Designing a minibinder against bacterial acetylglutamate kinase

Target, acetylglutamate kinase: MKNINDMGGKAIGLSGKDGKLLVAEKVKDKEIGFVGEIVDVDIAIIRDINRHGYIPVIAPLAYGADGNSYNVNADTAAGSIAKALSAEKLVLLTDVEGVLDKEGNLLSSLSRPEIKALINNKTVSGGMIPKVNCCLDALQGGVSETHVIDGRIPHAILLEVFTDSGIGTQITGGK

Starting binder, 71 residues: GVDVNNVAVIIYRLDGEPQLVIVGAGLKVRVRVDDDGITVIVFKPEDESFTDDDEENPNVPVFRLRLRRRR

The predicted pose of the binder on its target:
């Protein structure tokens, strides 16, 4: 049973700490809370859920070797899972159109050198920096395509034709 | 509204078939399949008044993903 088309809308929620799906180490800092950096992903659970026709919805909470639960940044968790799955696409949602130029115009497709240049000249700043770095890290780890899209719009993603430049920013490993 | 900065979608292939994984906290997901592809609707659990009619109404403020099945 490996056909996503016959599932009819089934999803199952789990946390990353369940079955040690996500294993984290504590981030060195003096701030409050348990914030972790993922060091291991067990994809067998994910594949089993998908094989039974379900969509796993994974909360970004991870298991620590000290027995504690660690919050993990959702984009970072998704990047780690995507790399472990050798994913075709990683899509990060944002509350803006995507990556914008200095005039506020959407940049629909960017390569690694272009992203680095945009960071260096401060066109990409603030909370977009960790998102694009997550995309670049995922590409380096074998993910085929990454996207940053406006999660505020109702219909944001097209599976096999997401190269349509009308939605968000595609980030590639390119040149 | 929904904090979209805490949601991500992963698409990978399992035995040649595309599969979806969603990462996010405090989310409910509904999936609808049609001839053009898969529609994934993500909303918070406290929106229990959300109905099937709300799924079809683009003015209802929920996060919606449209994944086309075809290449």
């Amino acid at each position: 049973m490996k056909n996503i088309n016959d599932m009819g809308g089934k999803a199952i929620g789990l946390s990353g700490k369940d079955g040690k799906l996500l294993v984290a180490e504590k981030v060195k800092d003096k701030e409050i809370g348990f914030v972790g950096e993922i060091v291991d992903v067990d994809i067998a659970i994910i594949r089993d859920i998908n094989r039974h026709g379900y969509i796993p919805v994974i909360a970004p909470l991870a298991y620590g070797a000290d027995g504690n639960s660690y919050n993990v940044n959702a984009d970072t968790a998704a990047g780690s899972i995507a790399k472990a799955l050798s994913a075709e696409k990683l899509v990060l949602l944002t509350d803006v159109e995507g990556v914008l130029d200095k005039e506020g115009n959407l940049l629909s497709s960017l390569s690694r050198p272009e992203i680095k240049a945009l960071i260096n000249n401060k066109t990409v700043s603030g909370g977009m920096i960790p998102k694009v770095n997550c995309c670049l890290d995922a590409l380096q780890g074998g993910v085929s395509e990454t996207h940053v899209i406006d999660g505020r719009i109702p219909h944001a993603i097209l599976l096999e034709v997401f190269t349509d430049s009308g939605i968000g920013t595609q980030i590639t490993g390119g040149k | 509204g929904v904090d979209v900065n805490n949601v991500a979608v992963i698409i990978y292939r399992l035995d040649g078939e595309p599969q979806l994984v969603i990462v996010g906290a405090g989310l409910k997901v509904r999936v609808r399949v049609d001839d053009d592809g898969i529609t994934v609707i993500v909303f918070k659990p406290e929106d229990e008044s959300f109905t099937d009619d709300d799924e079809e109404n683009p003015n209802v403020p929920v996060f919606r993903l449209r994944l086309r099945r075809r290449r």

The site is a largely hydrophobic set of strands and helices with charged edges. Binder strand 1 pairs with the target strand running from Glu88 to Leu93, and binder strand 2 pairs with target Pro56 and Ile58. All structures and outcomes here are computed predictions, untested by experiment. Each mutant is made from, and compared with, the parent sequence, meaning the best design so far. Mutations always refer to the binder.

What does Asn5Lys + Val31Leu do in the opening loop and strand 3?

Result: Computed binding stays about the same. Lys5 replaces a hydrogen bond to target Asp95 with a salt bridge, touches target Thr94 and makes a backbone hydrogen bond with target Lys131. Leu31 meets target Gly9 and Ile55, as valine does. The added contacts bring no net gain, and the parent sequence stays.

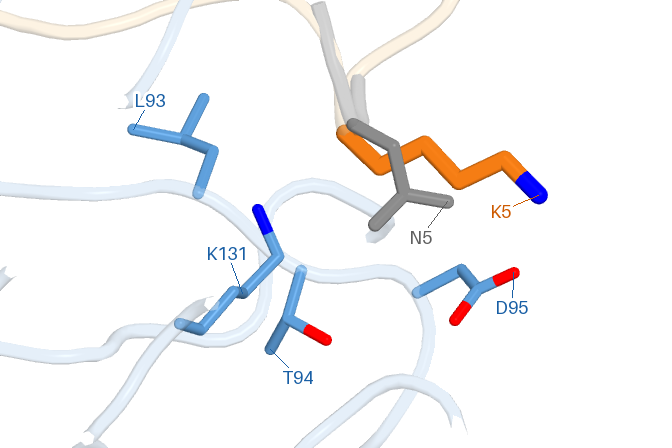
Asn5Lys, with the old side chain gray, the new one orange, and target Leu93, Thr94, Asp95 and Lys131 blue. Here and below, any dashes link polar atoms that lie close in one sampled model; the text goes by what most predictions agree on, which may be fewer bonds.

How does Arg70Gly, in the binder's tail, fare?

Result: It is expected neither to help nor to hurt, and is not kept. Arg70 only grazes target Glu160, so glycine has little to remove, although binder Tyr12 also loses touch with target Ile46.

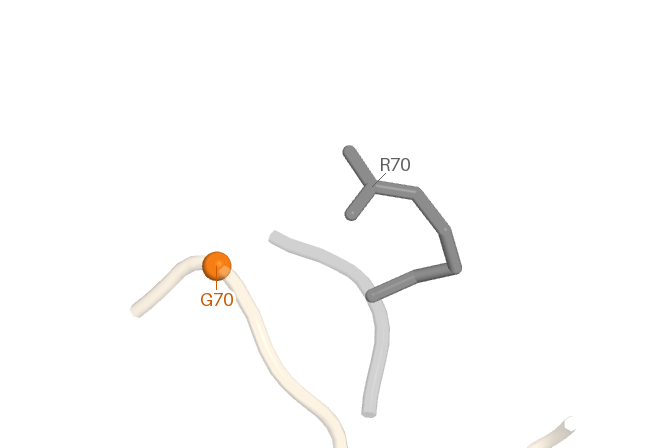
Arg70Gly, with the old binder laid onto the new pose and no target residue near enough to draw.

What follows from Arg64Gln + Leu65Glu in strand 5?

Result: Predicted stability is about unchanged, so the parent sequence stands. The original residues brush the target loop around Pro154 and Ala156, and neither replacement holds a contact. The binder shifts, and its Ile11 leaves target Leu159, at no evident cost.

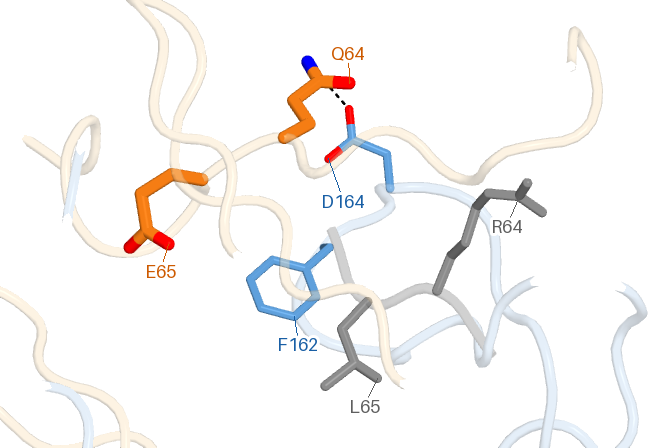
Arg64Gln + Leu65Glu near target Phe162 and Asp164, with the old binder laid onto the new pose.

What happens with Ile22Asp in strand 2?

Result: This mutation is predicted to destabilize the complex severely, and is dropped. Ile22 rests against target Ile55 and Val57 while its backbone pairs with target Pro56 and Ile58. The mutant cannot be placed reliably, so its contacts are unknown. A likely cause is the cost of burying a charge among hydrophobic side chains, compounded by aspartate's poor fit to strands.

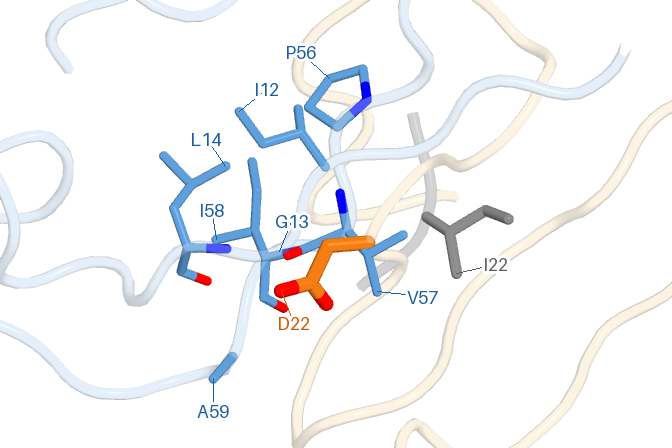
Ile22Asp laid onto the earlier pose, near target Pro56, Val57 and Ile58.

Does Val29Leu + Arg69Gln, in strand 3 and the tail, make a difference?

Result: Computed binding holds level, and neither mutation is kept. Leu29 retains target Val57 but loses target Ala11, while binder Ile38 gains target Ile55, perhaps an even trade. Gln69 gives up only a faint contact with target Glu160.

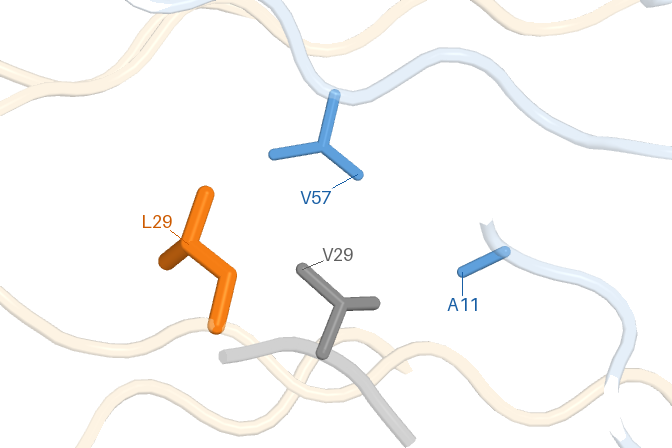
Val29Leu beside target Ala11 and Val57.

What about Leu20Arg + Leu67Val, in strand 2 and the tail?

Result: The mutant is expected to bind about as well as the parent sequence, which stays. Arg20 keeps the backbone hydrogen bond to target Asn50 but loses leucine's packing against target Ile55. Val67 sheds marginal contacts, and binder Val4 and Val31 part from target Leu93 and Ile55, respectively. The leucine side chain at position 20 thus seems dispensable.

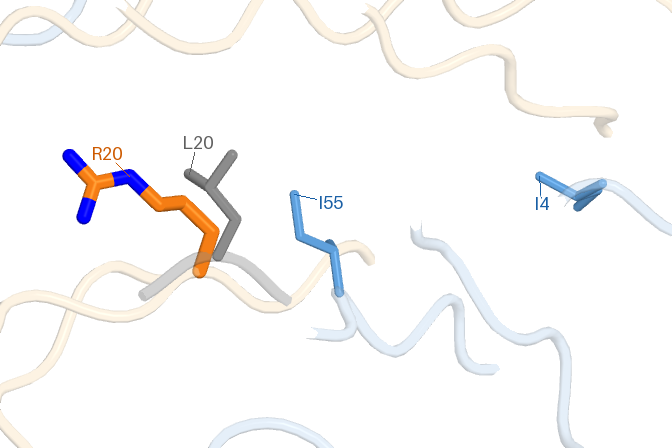
Leu20Arg beside target Ile4 and Ile55.

How does Val21Phe + Arg69Ala, again in strand 2 and the tail, compare?

Result: There is no clear change in predicted stability, and the pair is set aside. Val21 touches target Pro56 and Ile58, and the larger ring also reaches target Ile46 and Ile81. Ala69 loses a glancing contact with target Glu160. The binder shifts, gaining packing at target Pro60 but losing some at target Leu159 and Arg47, which may offset the extra reach.

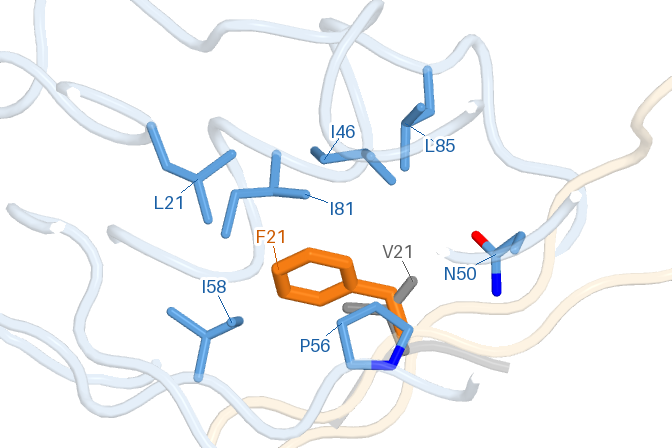
Val21Phe among target Ile46, Pro56, Ile58 and Ile81.

What does Val21Met do on its own?

Result: Computed binding is much the same, so valine stays. The flexible methionine also extends to target Ile46 and Ile81. However, binder Tyr12 leaves target Arg47, binder Leu20 loses its hydrogen bond to target Asn50, and binder Ile22 leaves target Ile55. Filling this space may come at the neighbours' expense.

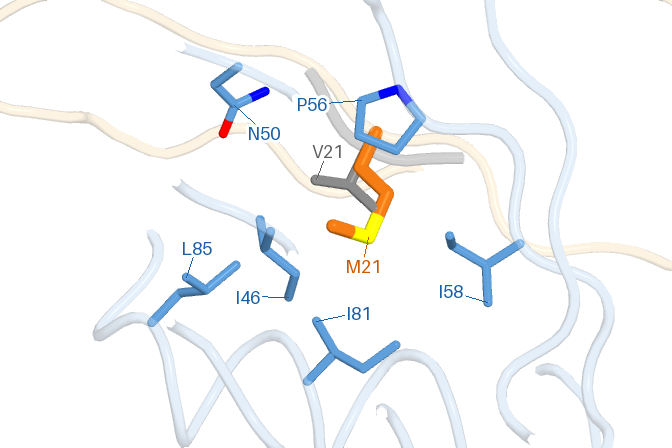
Val21Met among target Ile46, Pro56, Ile58 and Ile81.

What is the effect of Ser49Pro + Phe63Leu, in a loop and strand 5?

Result: The pair is predicted to stabilize the complex, and this mutant becomes the parent sequence. Position 49 has no lasting target contact before or after. Leu63 keeps phenylalanine's contact with target Leu93 but not Gly151, and binder Val31 loses target Ile55. The contacts do not explain the gain. Proline may stiffen its loop or leucine may fit more easily, but neither is tested alone.

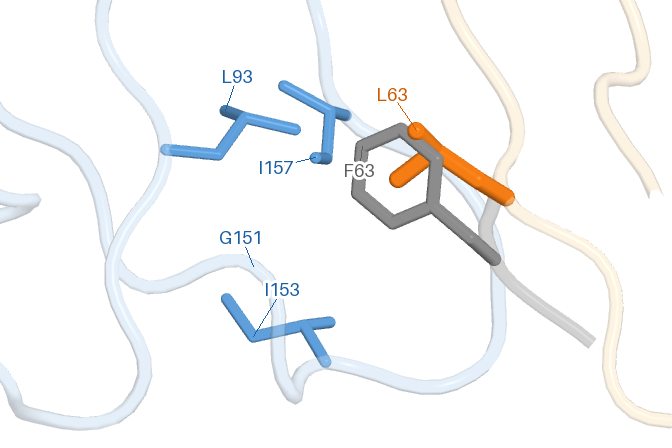
Phe63Leu near target Leu93, Gly151, Ile153 and Ile157.

How does the loop mutation Phe50Leu fare?

Result: It is expected to be neutral, and is not carried forward. Neither side chain engages the target steadily, and the return of binder Val31 to target Ile55 brings no evident benefit.

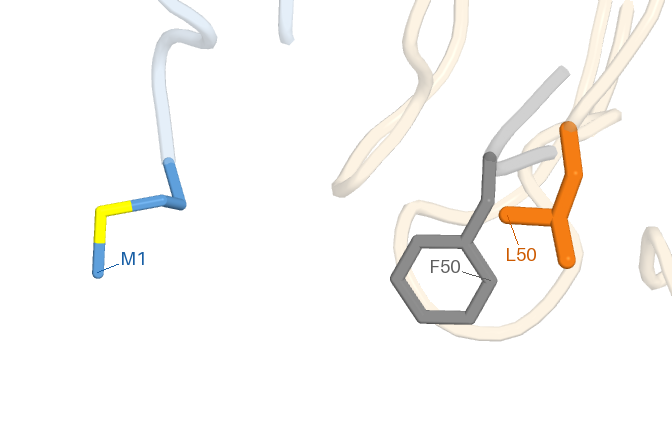
Phe50Leu with target Met1.

What comes of Asp15Ser + Val21Ile, in a loop and strand 2?

Result: Computed binding hardly moves, leaving the parent sequence in place. Ser15 gives up a salt bridge with target Arg51. Ile21 adds target Ile46 to valine's contacts, while binder Tyr12 loses that same residue. These effects may be small or may cancel.

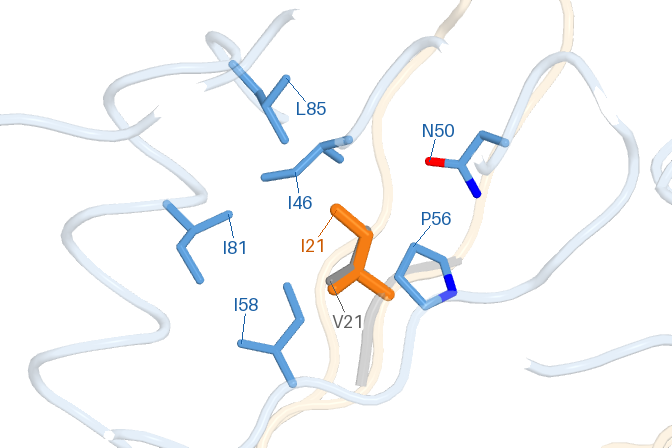
Val21Ile among target Ile46, Pro56 and Ile58.

Does Val4Pro, in the opening loop, change anything?

Result: The complex is predicted to be about equally stable, and valine is retained. Proline lies against target Thr94, Asp95 and Gly151, as valine does, and adds target Leu93, while binder Val31 loses target Lys10. Either compact side chain appears to suit this spot.

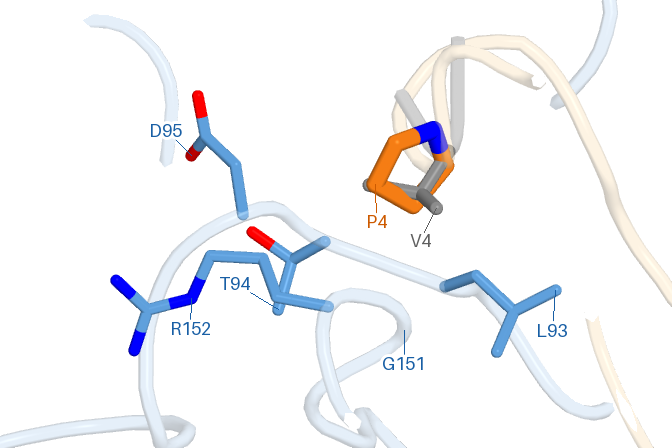
Val4Pro beside target Leu93, Thr94, Asp95 and Gly151.

What does Val9Leu + Pro61Leu do in strands 1 and 5?

Result: Computed binding goes up, and both mutations join the parent sequence. Leu9 keeps the backbone pairing with target Val91 and now packs against it too. Leu61 reaches target Leu93, where proline has no steady contact. Binder Glu17, Ala25 and Ile38 also pick up target Lys2, Pro60 and Ile4, respectively. Better coverage of the hydrophobic target strand is a plausible reason, and removing proline may regularize strand 5, but the credit cannot be divided.

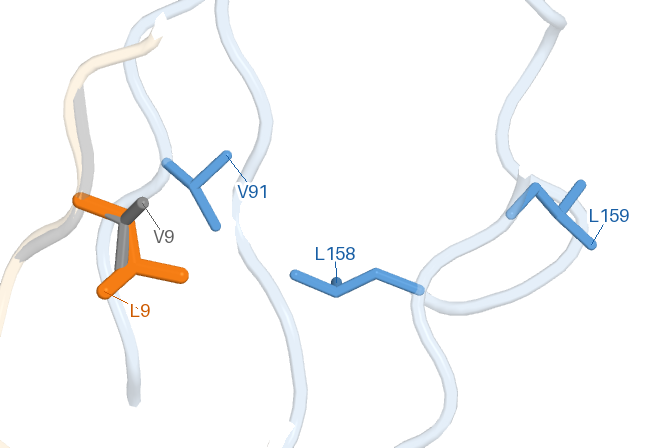
Val9Leu near target Val91, Leu158 and Leu159.

How does Glu17Val + Asp53Val, in strand 2 and a loop, compare?

Result: This is expected to be neither a stronger nor a weaker binder, and is not kept. Val17 loses glutamate's contacts with target Lys2 and Asn3, while position 53 has no stable partner either way. The salt bridge from binder Asp15 to target Arg51 and the contact from binder Ile38 to target Ile4 also go, suggesting that these peripheral interactions contribute little.

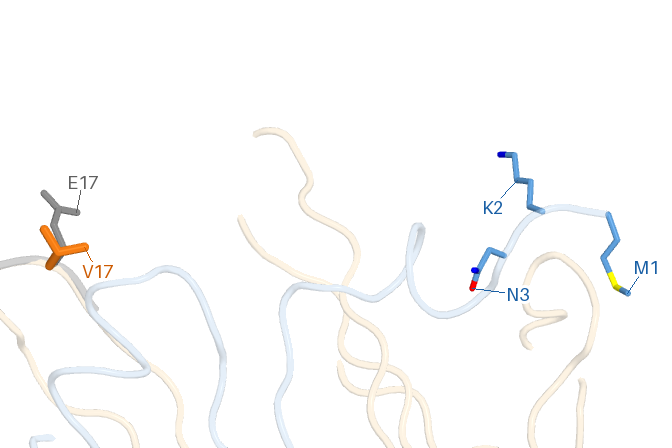
Glu17Val near target Met1, Lys2 and Asn3.

What happens with Gly24Pro at the end of strand 2?

Result: The mutant is expected to be a stronger binder and becomes the parent sequence. Proline, which has no amide hydrogen, loses glycine's backbone hydrogen bond with target Ile58 and instead sits against target Val57. Binder Val31 and Ile38 gain target Ala11 and Ile55, respectively. Binder Asn5 swaps a backbone hydrogen bond to target Lys131 for a side-chain one, and some packing at target Asp95 and Lys2 is lost. A less flexible backbone and added hydrophobic contact may outweigh the losses.

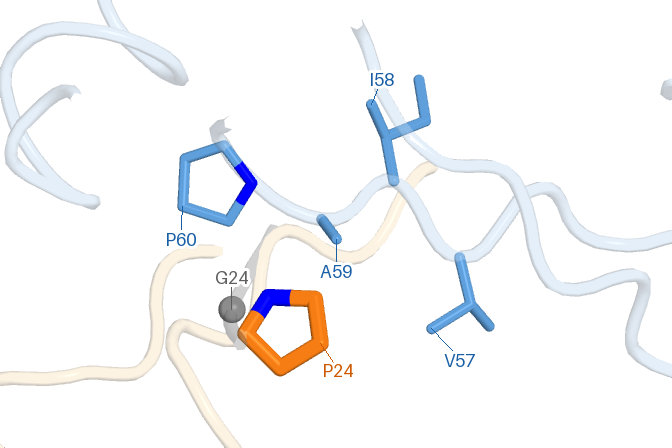
Gly24Pro beside target Val57, Ile58, Ala59 and Pro60.

What about Ile10Val + Pro24Val, in strands 1 and 2?

Result: Predicted stability stays level, and the parent sequence is unchanged. The shorter Val10 keeps target Ala78 and Ala82 but no longer reaches target Ile81. Val24 trades the packing against target Val57 for the backbone bond with target Ile58. Valine and proline both restrict the backbone more than glycine does, which could explain why either serves, though the second mutation blurs the comparison.

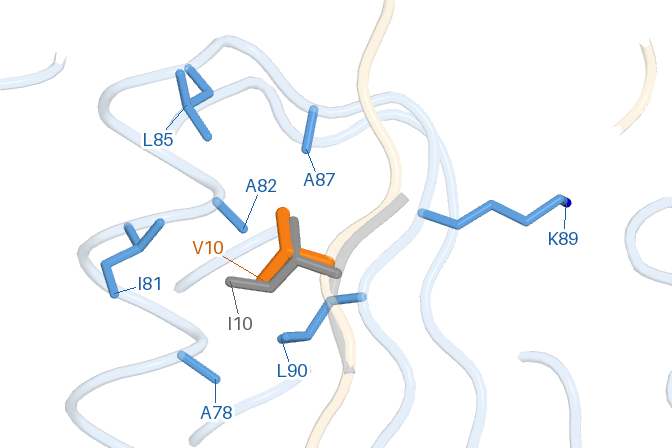
Ile10Val facing target Ala78, Ile81 and Ala82.

What is the effect of Asn5Asp + Ile11Leu, in the opening loop and strand 1?

Result: Computed binding goes down sharply, and the pair is dropped. Asn5 hydrogen-bonds to target Asp95 and Lys131, whereas Asp5 forms a salt bridge with the lysine but puts like charge beside the aspartate. Leu11 keeps isoleucine's backbone pairing and its contacts with target Lys89 and Val161. The binder shifts, and its Leu9, Tyr12 and Asp15 lose interactions with target Val91, Arg47 and Arg51, respectively. Repulsion is a likely cause, consistent with the tolerance of asparagine and lysine here, but Leu11 may contribute.

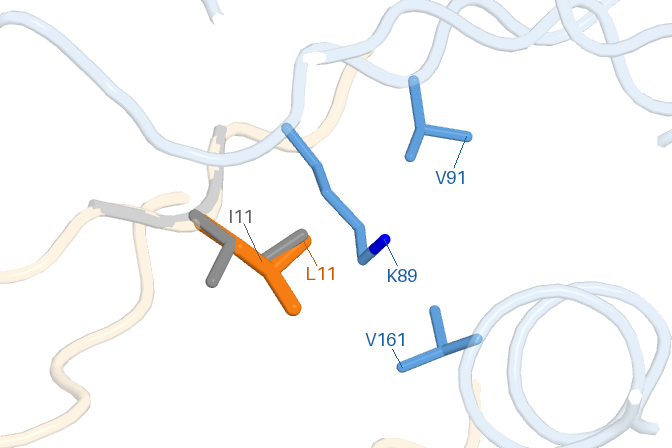
Ile11Leu near target Lys89, Val91 and Val161.

The best design overall carries Val9Leu + Gly24Pro + Ser49Pro + Pro61Leu + Phe63Leu and is predicted to be a far stronger binder than the start, with a confidently modelled interface.

Final binder: GVDVNNVALIIYRLDGEPQLVIVPAGLKVRVRVDDDGITVIVFKPEDEPFTDDDEENPNVLVLRLRLRRRR

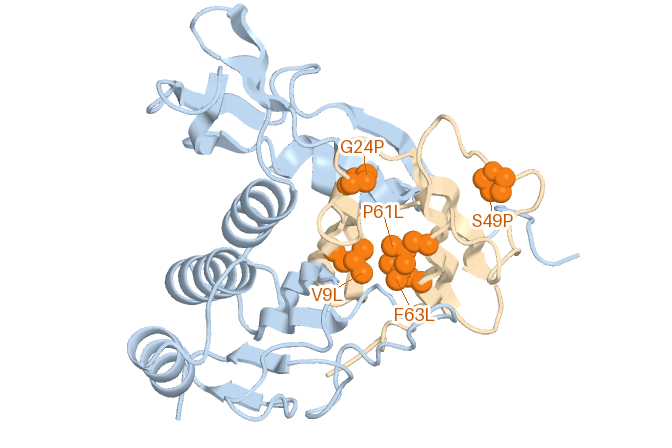
The final complex, with the target pale blue, the binder pale orange and side chains that differ from the start as orange spheres.

For this target, the predictions favor two binder strands that pair with the target's backbone and cover its hydrophobic side chains. In strand 1, Val7, Leu9 and Ile11 follow the target strand from Leu93 to Glu88, while binder Ile10 and Tyr12 meet the target helices. In strand 2, Ile22 supplies a hydrophobic side chain against target Ile55 and Val57. Binder position 21 accepts several nonpolar sizes without rewarding bulk, and position 24 favors proline over glycine, with valine a possible substitute. Leucines at binder positions 9, 61 and 63, around target Val91 and Leu93, and proline at 49 are favored, though only as members of pairs.

The predictions also favor a neutral polar or positive side chain at binder position 5, beside target Asp95, and are largely indifferent to the mutations tried in the tail. They argue against aspartate at binder position 22 and, less certainly, against negative charge at position 5.